# Fitting a minibinder to a bacterial histidine kinase

This site on a bacterial histidine kinase poses two chemical problems at once. Its strands offer backbone groups that need hydrogen-bond partners, while the surrounding surface mixes oily side chains with charged ones.

The target sequence is: MRRALSVLMMTVGYRSIAFPRPEEFLEKYDPGQPGCLVLDVRMPEMSGLEVQQHLNRMGAMIPIILVTGHGDIPMAVQAMKDGAFDFLQKPFRDQDLLDRINGALKLDAKNRASVEKHAELKQRAESLTPREREVMSRVVDGQANKVIAIDLGLSERTVEIHRANVMDKMGARSIAHLVRMHLTLHGE

The starting minibinder has 64 residues: DSFLFVIFPNDGLNPKELKKIIKLGKKLLKVARELGFDEEAFKELFKAAREANPNFEKYFEEDQ

All structures and binding outcomes here are computer predictions, not measurements. Each round is compared with the parent sequence, the best design up to that point. Binder residues are spelled out (leucine 4), and target residues take three-letter names (Phe19).

## The binder's first strand and first helix

Binder phenylalanine 8 lies against the target's Arg15, Ser16, Ile17 and Gln33, while lysine 58 grazes Arg15. Does changing phenylalanine 8 to methionine and lysine 58 to tyrosine compromise binding? No, predicted binding roughly matches that of the parent sequence, which is kept. Methionine preserves the ring's contacts, and tyrosine hydrogen-bonds to Arg15. Packing lost elsewhere may offset that gain.

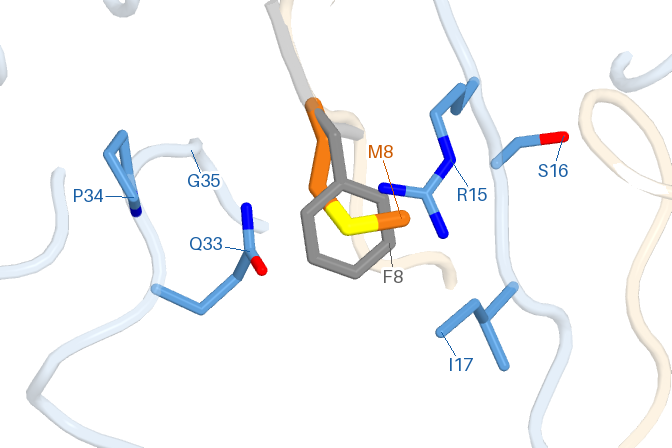
Phenylalanine 8 to methionine, with the old side chain gray, the new one orange, and target residues including Arg15, Ile17 and Gln33 blue. In every panel, a dashed line is a polar contact in that particular model; the discussion ignores those that don't recur across predictions.

Leucine 28 rests on target Met10, and phenylalanine 60 on Arg3 and Ser6. Would you expect leucine 28 to tyrosine and phenylalanine 60 to valine to help the binder engage? No, they are predicted to hinder it. Tyrosine only brushes Val7, valine moves to Met10, and glutamate 61 loses its backbone bond to Ala18. Removing the ring may loosen the second strand, though either replacement could be responsible.

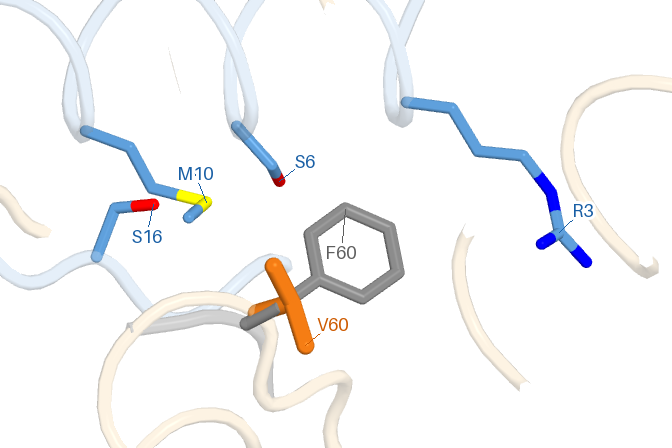
Phenylalanine 60 to valine, beside target Arg3, Ser6 and Met10.

Glycine 25 lightly touches target Val7, Met10 and Thr11, and glutamine 64 skims Arg21 and Glu24. Suppose we change glycine 25 to valine and glutamine 64 to aspartate. Would this become a poorer binder? Yes, a far poorer one in the prediction, with no reliable placement on the target. Plausibly, the helices approach too closely to admit a branched side chain at position 25, but no contacts are available to confirm this.

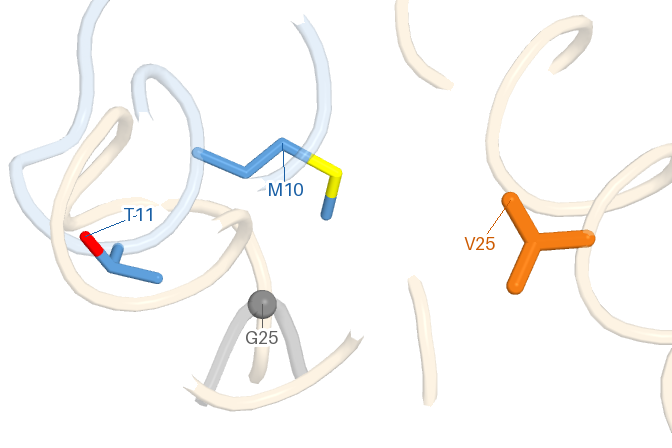
Glycine 25 to valine, overlaid on the parent's pose near target Met10 and Thr11.

Phenylalanine 8 covers the target's Arg15 to Ile17, and proline 9 meets Pro34 and Leu105. Does changing phenylalanine 8 to tryptophan and proline 9 to aspartate compromise binding? Yes, predicted binding suffers severely, and the bound arrangement becomes uncertain. The larger ring may not fit, or aspartate may be a poor substitute for rigid, nonpolar proline.

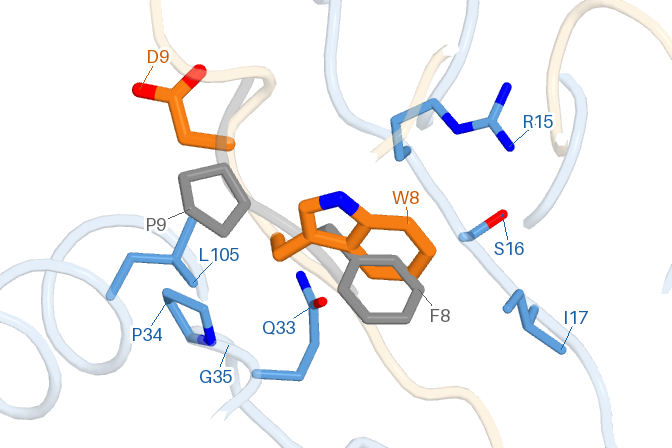
Phenylalanine 8 to tryptophan and proline 9 to aspartate, near target Arg15, Pro34 and Leu105.

Next to phenylalanine 8, isoleucine 7 nestles among target Met9, Tyr14, Cys36 and Ile101. Would you expect isoleucine 7 to glutamate, with phenylalanine 8 to tryptophan, to help? No, modelled engagement is far worse, and the binder cannot be placed with confidence. Burying a charge among oily residues is probably costly, although tryptophan, shared with the previous round, is also a suspect.

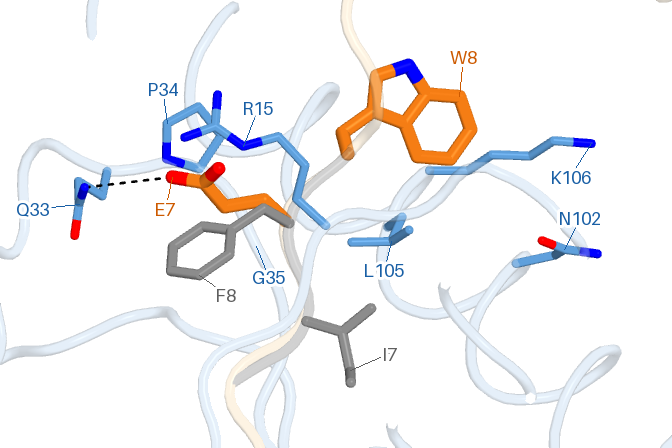
Isoleucine 7 to glutamate and phenylalanine 8 to tryptophan, with target Arg15, Gln33 and Leu105.

## The two strands and their flanking charges

Lysine 26 touches target Thr11, glutamate 61 contacts Ile17 and Ala18, and glutamate 62 grazes Arg2, Arg3 and Ala18. Suppose we change lysine 26 to arginine, glutamate 61 to arginine and glutamate 62 to lysine. Would the binder be poorer? Yes, it is predicted to be. Position 26 keeps its contact, but arginine 61 approaches the positive Lys28, and lysine 62 finds no lasting partner. Charge repulsion may explain why this stretch loses its backbone pairing with Ala18 and its salt bridge to Lys28.

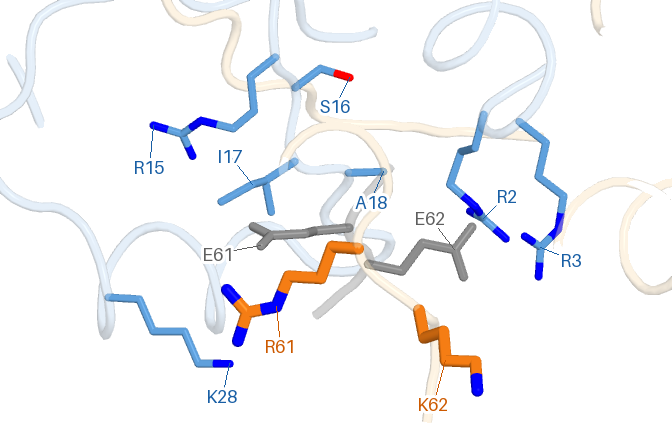
Glutamate 61 to arginine and glutamate 62 to lysine, near target Arg2, Arg3, Ala18 and Lys28.

Leucine 4 sits among target Phe19, Pro22, Phe25, Leu37 and Leu39, phenylalanine 8 lies along Arg15 to Ile17, and aspartate 63 pairs with Lys28 close to the negative Glu24. Does changing leucine 4 to methionine, phenylalanine 8 to methionine and aspartate 63 to valine compromise binding? No, it is a predicted improvement, and all three enter the parent sequence.

Methionine 4 gives up Leu37 but reaches Met43 and Val51, while methionine 8 keeps the existing contacts. Valine 63 sacrifices the salt bridge and rests against Phe19, Pro20, Glu24 and Lys28. Longer reach and relief of repulsion could both contribute.

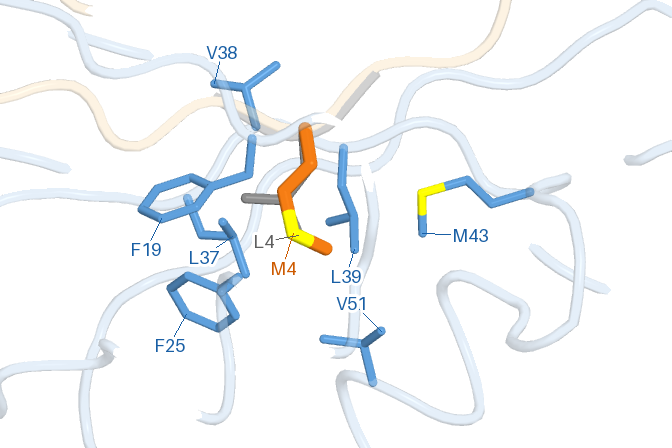
Leucine 4 to methionine, among target Phe19, Phe25, Met43 and Val51.

Lysine 43 scarcely reaches target Arg3, while glutamate 61 now forms a salt bridge with Arg15 and backbone bonds with Ser16 and Ala18. Would you expect lysine 43 to aspartate and glutamate 61 to glutamine to help? Yes, they are predicted to help, and both are carried forward. Aspartate forms a salt bridge with Arg3, and glutamine keeps the backbone bonds while losing the bridge to Arg15. Better charge matching at Arg3 is a plausible reason, though neither replacement is tested alone.

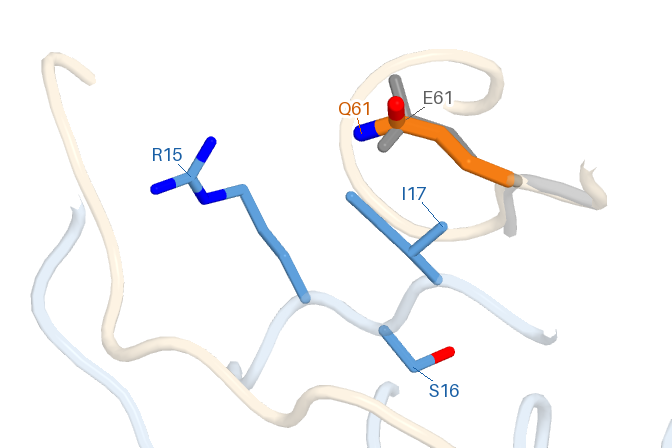
Glutamate 61 to glutamine, alongside target Arg15, Ser16 and Ile17.

## Aromatic rings against the target's first helix

Phenylalanines 46 and 60 both touch target Arg3 and Val7, and the latter also meets Ser6 and Met10. Suppose we change phenylalanine 46 to leucine and phenylalanine 60 to tyrosine. Would the binder be poorer? No, it is modelled as about equally good, and the parent sequence stays. Contact with Arg3 thins, but tyrosine still covers Ser6, Val7 and Met10, suggesting that either ring can serve.

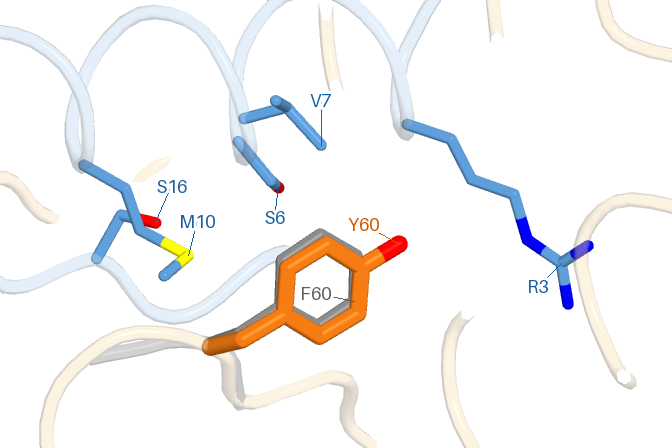
Phenylalanine 60 to tyrosine, near target Arg3, Ser6, Val7 and Met10.

Phenylalanine 5 fits against target Arg2, Leu5 and Ala18, while phenylalanine 60 spans Arg3 to Met10. Does changing phenylalanine 5 to tryptophan and phenylalanine 60 to lysine compromise binding? Yes, computed binding is far worse. Tryptophan adds Ser6 and Ser16, but lysine retains only Ser6, and methionine 4 loses Val51. Extra bulk may displace the first strand, while lysine probably covers the helix poorly.

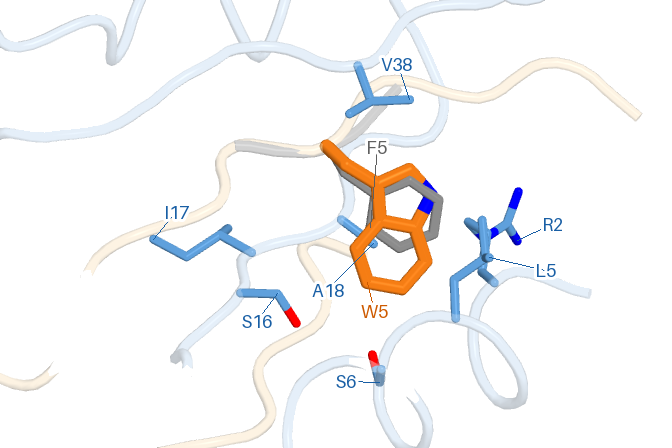
Phenylalanine 5 to tryptophan, among target Arg2, Leu5, Ser6 and Ala18.

## Loops and edges of the interface

Leucine 18 leans on target Gly13, and glutamine 61 runs along Ser16 to Ala18. Would you expect leucine 18 to arginine and glutamine 61 to leucine to help? No, they are expected to hinder engagement. Arginine adds a hydrogen bond to the backbone of Val12, and leucine keeps glutamine's contacts, so the contacts leave this decline unexplained.

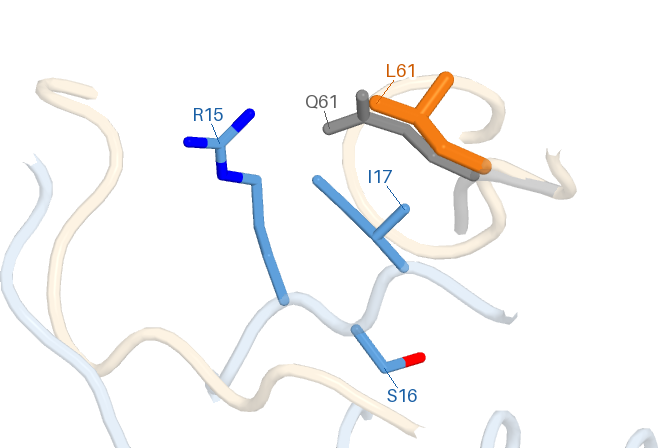
Glutamine 61 to leucine, beside target Arg15, Ser16 and Ile17.

Proline 9 touches target Pro34 and bonds through its backbone to Arg15, while asparagine 10 brushes Gly13. Suppose we change proline 9 to tryptophan and asparagine 10 to glutamine. Would the binder be poorer? Yes, much poorer by prediction. Tryptophan trades proline's partners for Tyr14 and Leu105, and glutamine only skims Gly13 and Arg15. Both rounds that replace proline fare very badly, hinting that it shapes the exit from the strand.

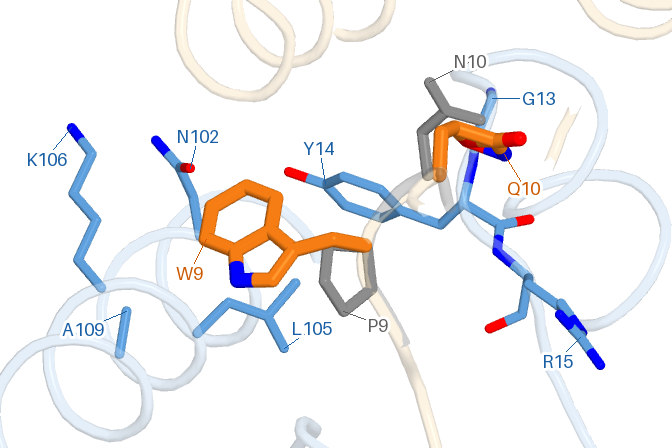
Proline 9 to tryptophan and asparagine 10 to glutamine, near target Gly13, Tyr14, Arg15 and Leu105.

Glutamate 62 forms a salt bridge with target Arg3, and glutamine 64 grazes Pro20 and Arg21. Does changing glutamate 62 to aspartate and glutamine 64 to asparagine compromise binding? Yes, predicted binding weakens. Aspartate switches to Arg2, asparagine hardly reaches Glu24, and phenylalanine 60 loses Met10. Since charge is unchanged, side-chain length may matter here.

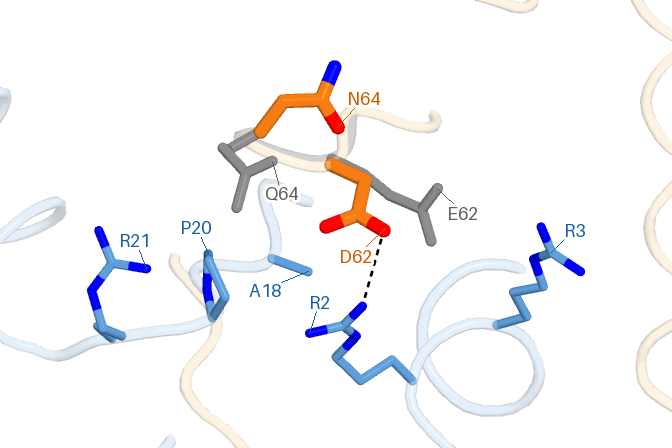
Glutamate 62 to aspartate and glutamine 64 to asparagine, with target Arg2, Arg3, Pro20 and Arg21.

## Around the target's first helix and strand

Phenylalanine 5 contacts target Arg2, Leu5 and Ala18, and leucine 28 touches Val7 and Met10. Would you expect phenylalanine 5 to leucine and leucine 28 to isoleucine to help? Yes, modelled engagement improves, and both join the parent sequence. Leucine exchanges Arg2 for Ser6, isoleucine keeps only Val7, and tyrosine 59 gains a backbone bond to Ser16. A smaller residue at position 5 may let the strands settle, which would fit tryptophan's poor showing, although isoleucine could also contribute.

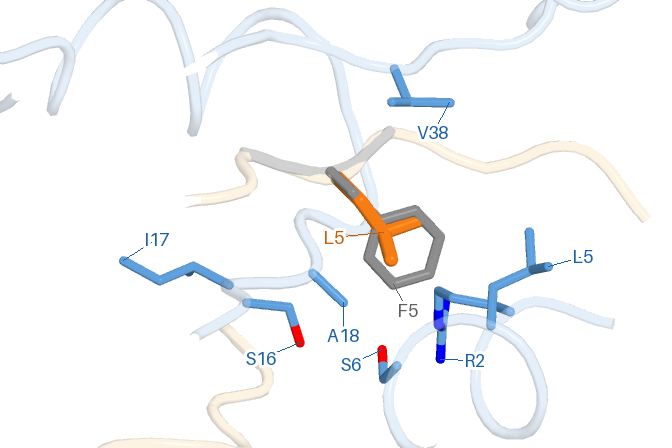
Phenylalanine 5 to leucine, among target Leu5, Ser6, Ala18 and Val38.

Tyrosine 59 lies over target Gly13, Tyr14 and Arg15, and glutamine 61 pairs with the backbone of Ser16 and Ala18. Suppose we change tyrosine 59 to glutamate and glutamine 61 to leucine. Would the binder be poorer? Yes, it is predicted to be far poorer. Glutamate merely grazes Arg15, leucine shifts to Ser6 and Met10, and both positions lose their backbone bonds. Leucine 61 kept its bonds in an earlier round, so tyrosine may anchor this segment.

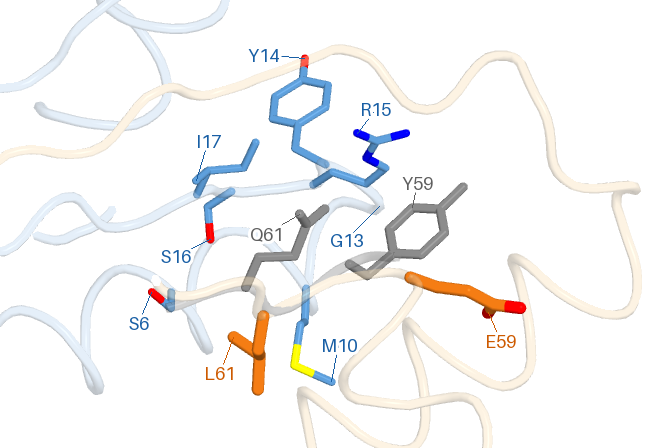
Tyrosine 59 to glutamate and glutamine 61 to leucine, near target Ser6, Met10, Tyr14 and Arg15.

## The whole interface

The best design carries leucine 4 to methionine, phenylalanine 5 to leucine, phenylalanine 8 to methionine, leucine 28 to isoleucine, lysine 43 to aspartate, glutamate 61 to glutamine and aspartate 63 to valine. Its predicted binding is far better than the starting design's, and its interface is modelled with confidence.

Its sequence is: DSFMLVIMPNDGLNPKELKKIIKLGKKILKVARELGFDEEAFDELFKAAREANPNFEKYFQEVQ

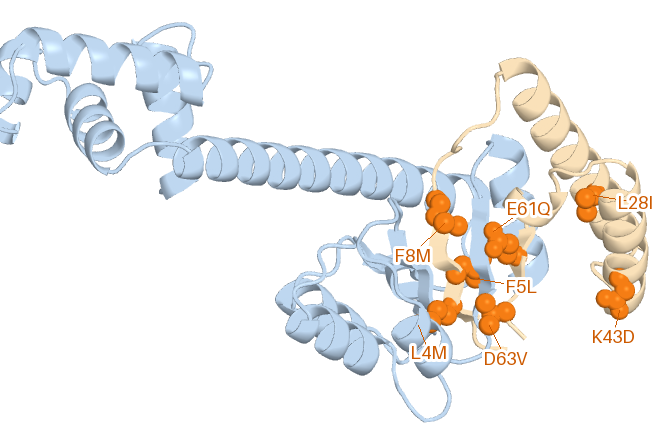
The final complex, with the target pale blue, the binder pale orange, and side chains that differ from the start as orange spheres.

What does this target want from a binder? The predictions favor a hydrophobic strand at binder positions 3 to 8, hydrogen-bonded to the target's Arg15 to Phe19 on one side and Cys36 to Asp40 on the other. They favor methionine at 4, leucine at 5, isoleucine at 7 and methionine or phenylalanine at 8, followed by proline.

Around the target's first helix, the preferred pattern is glycine at 25, an aliphatic residue at 28, aromatic rings at 59 and 60, and acids at 39, 43 and 62 facing Arg3. Glutamine 61 and valine 63 maintain backbone pairing along the outer edge.

Because replacements come in groups, these individual preferences remain inferences. The predictions argue against tryptophan at 5, 8 or 9, a charge at 7, added bulk at 25, removal of the rings at 59 and 60, and positive charges at 61 and 62.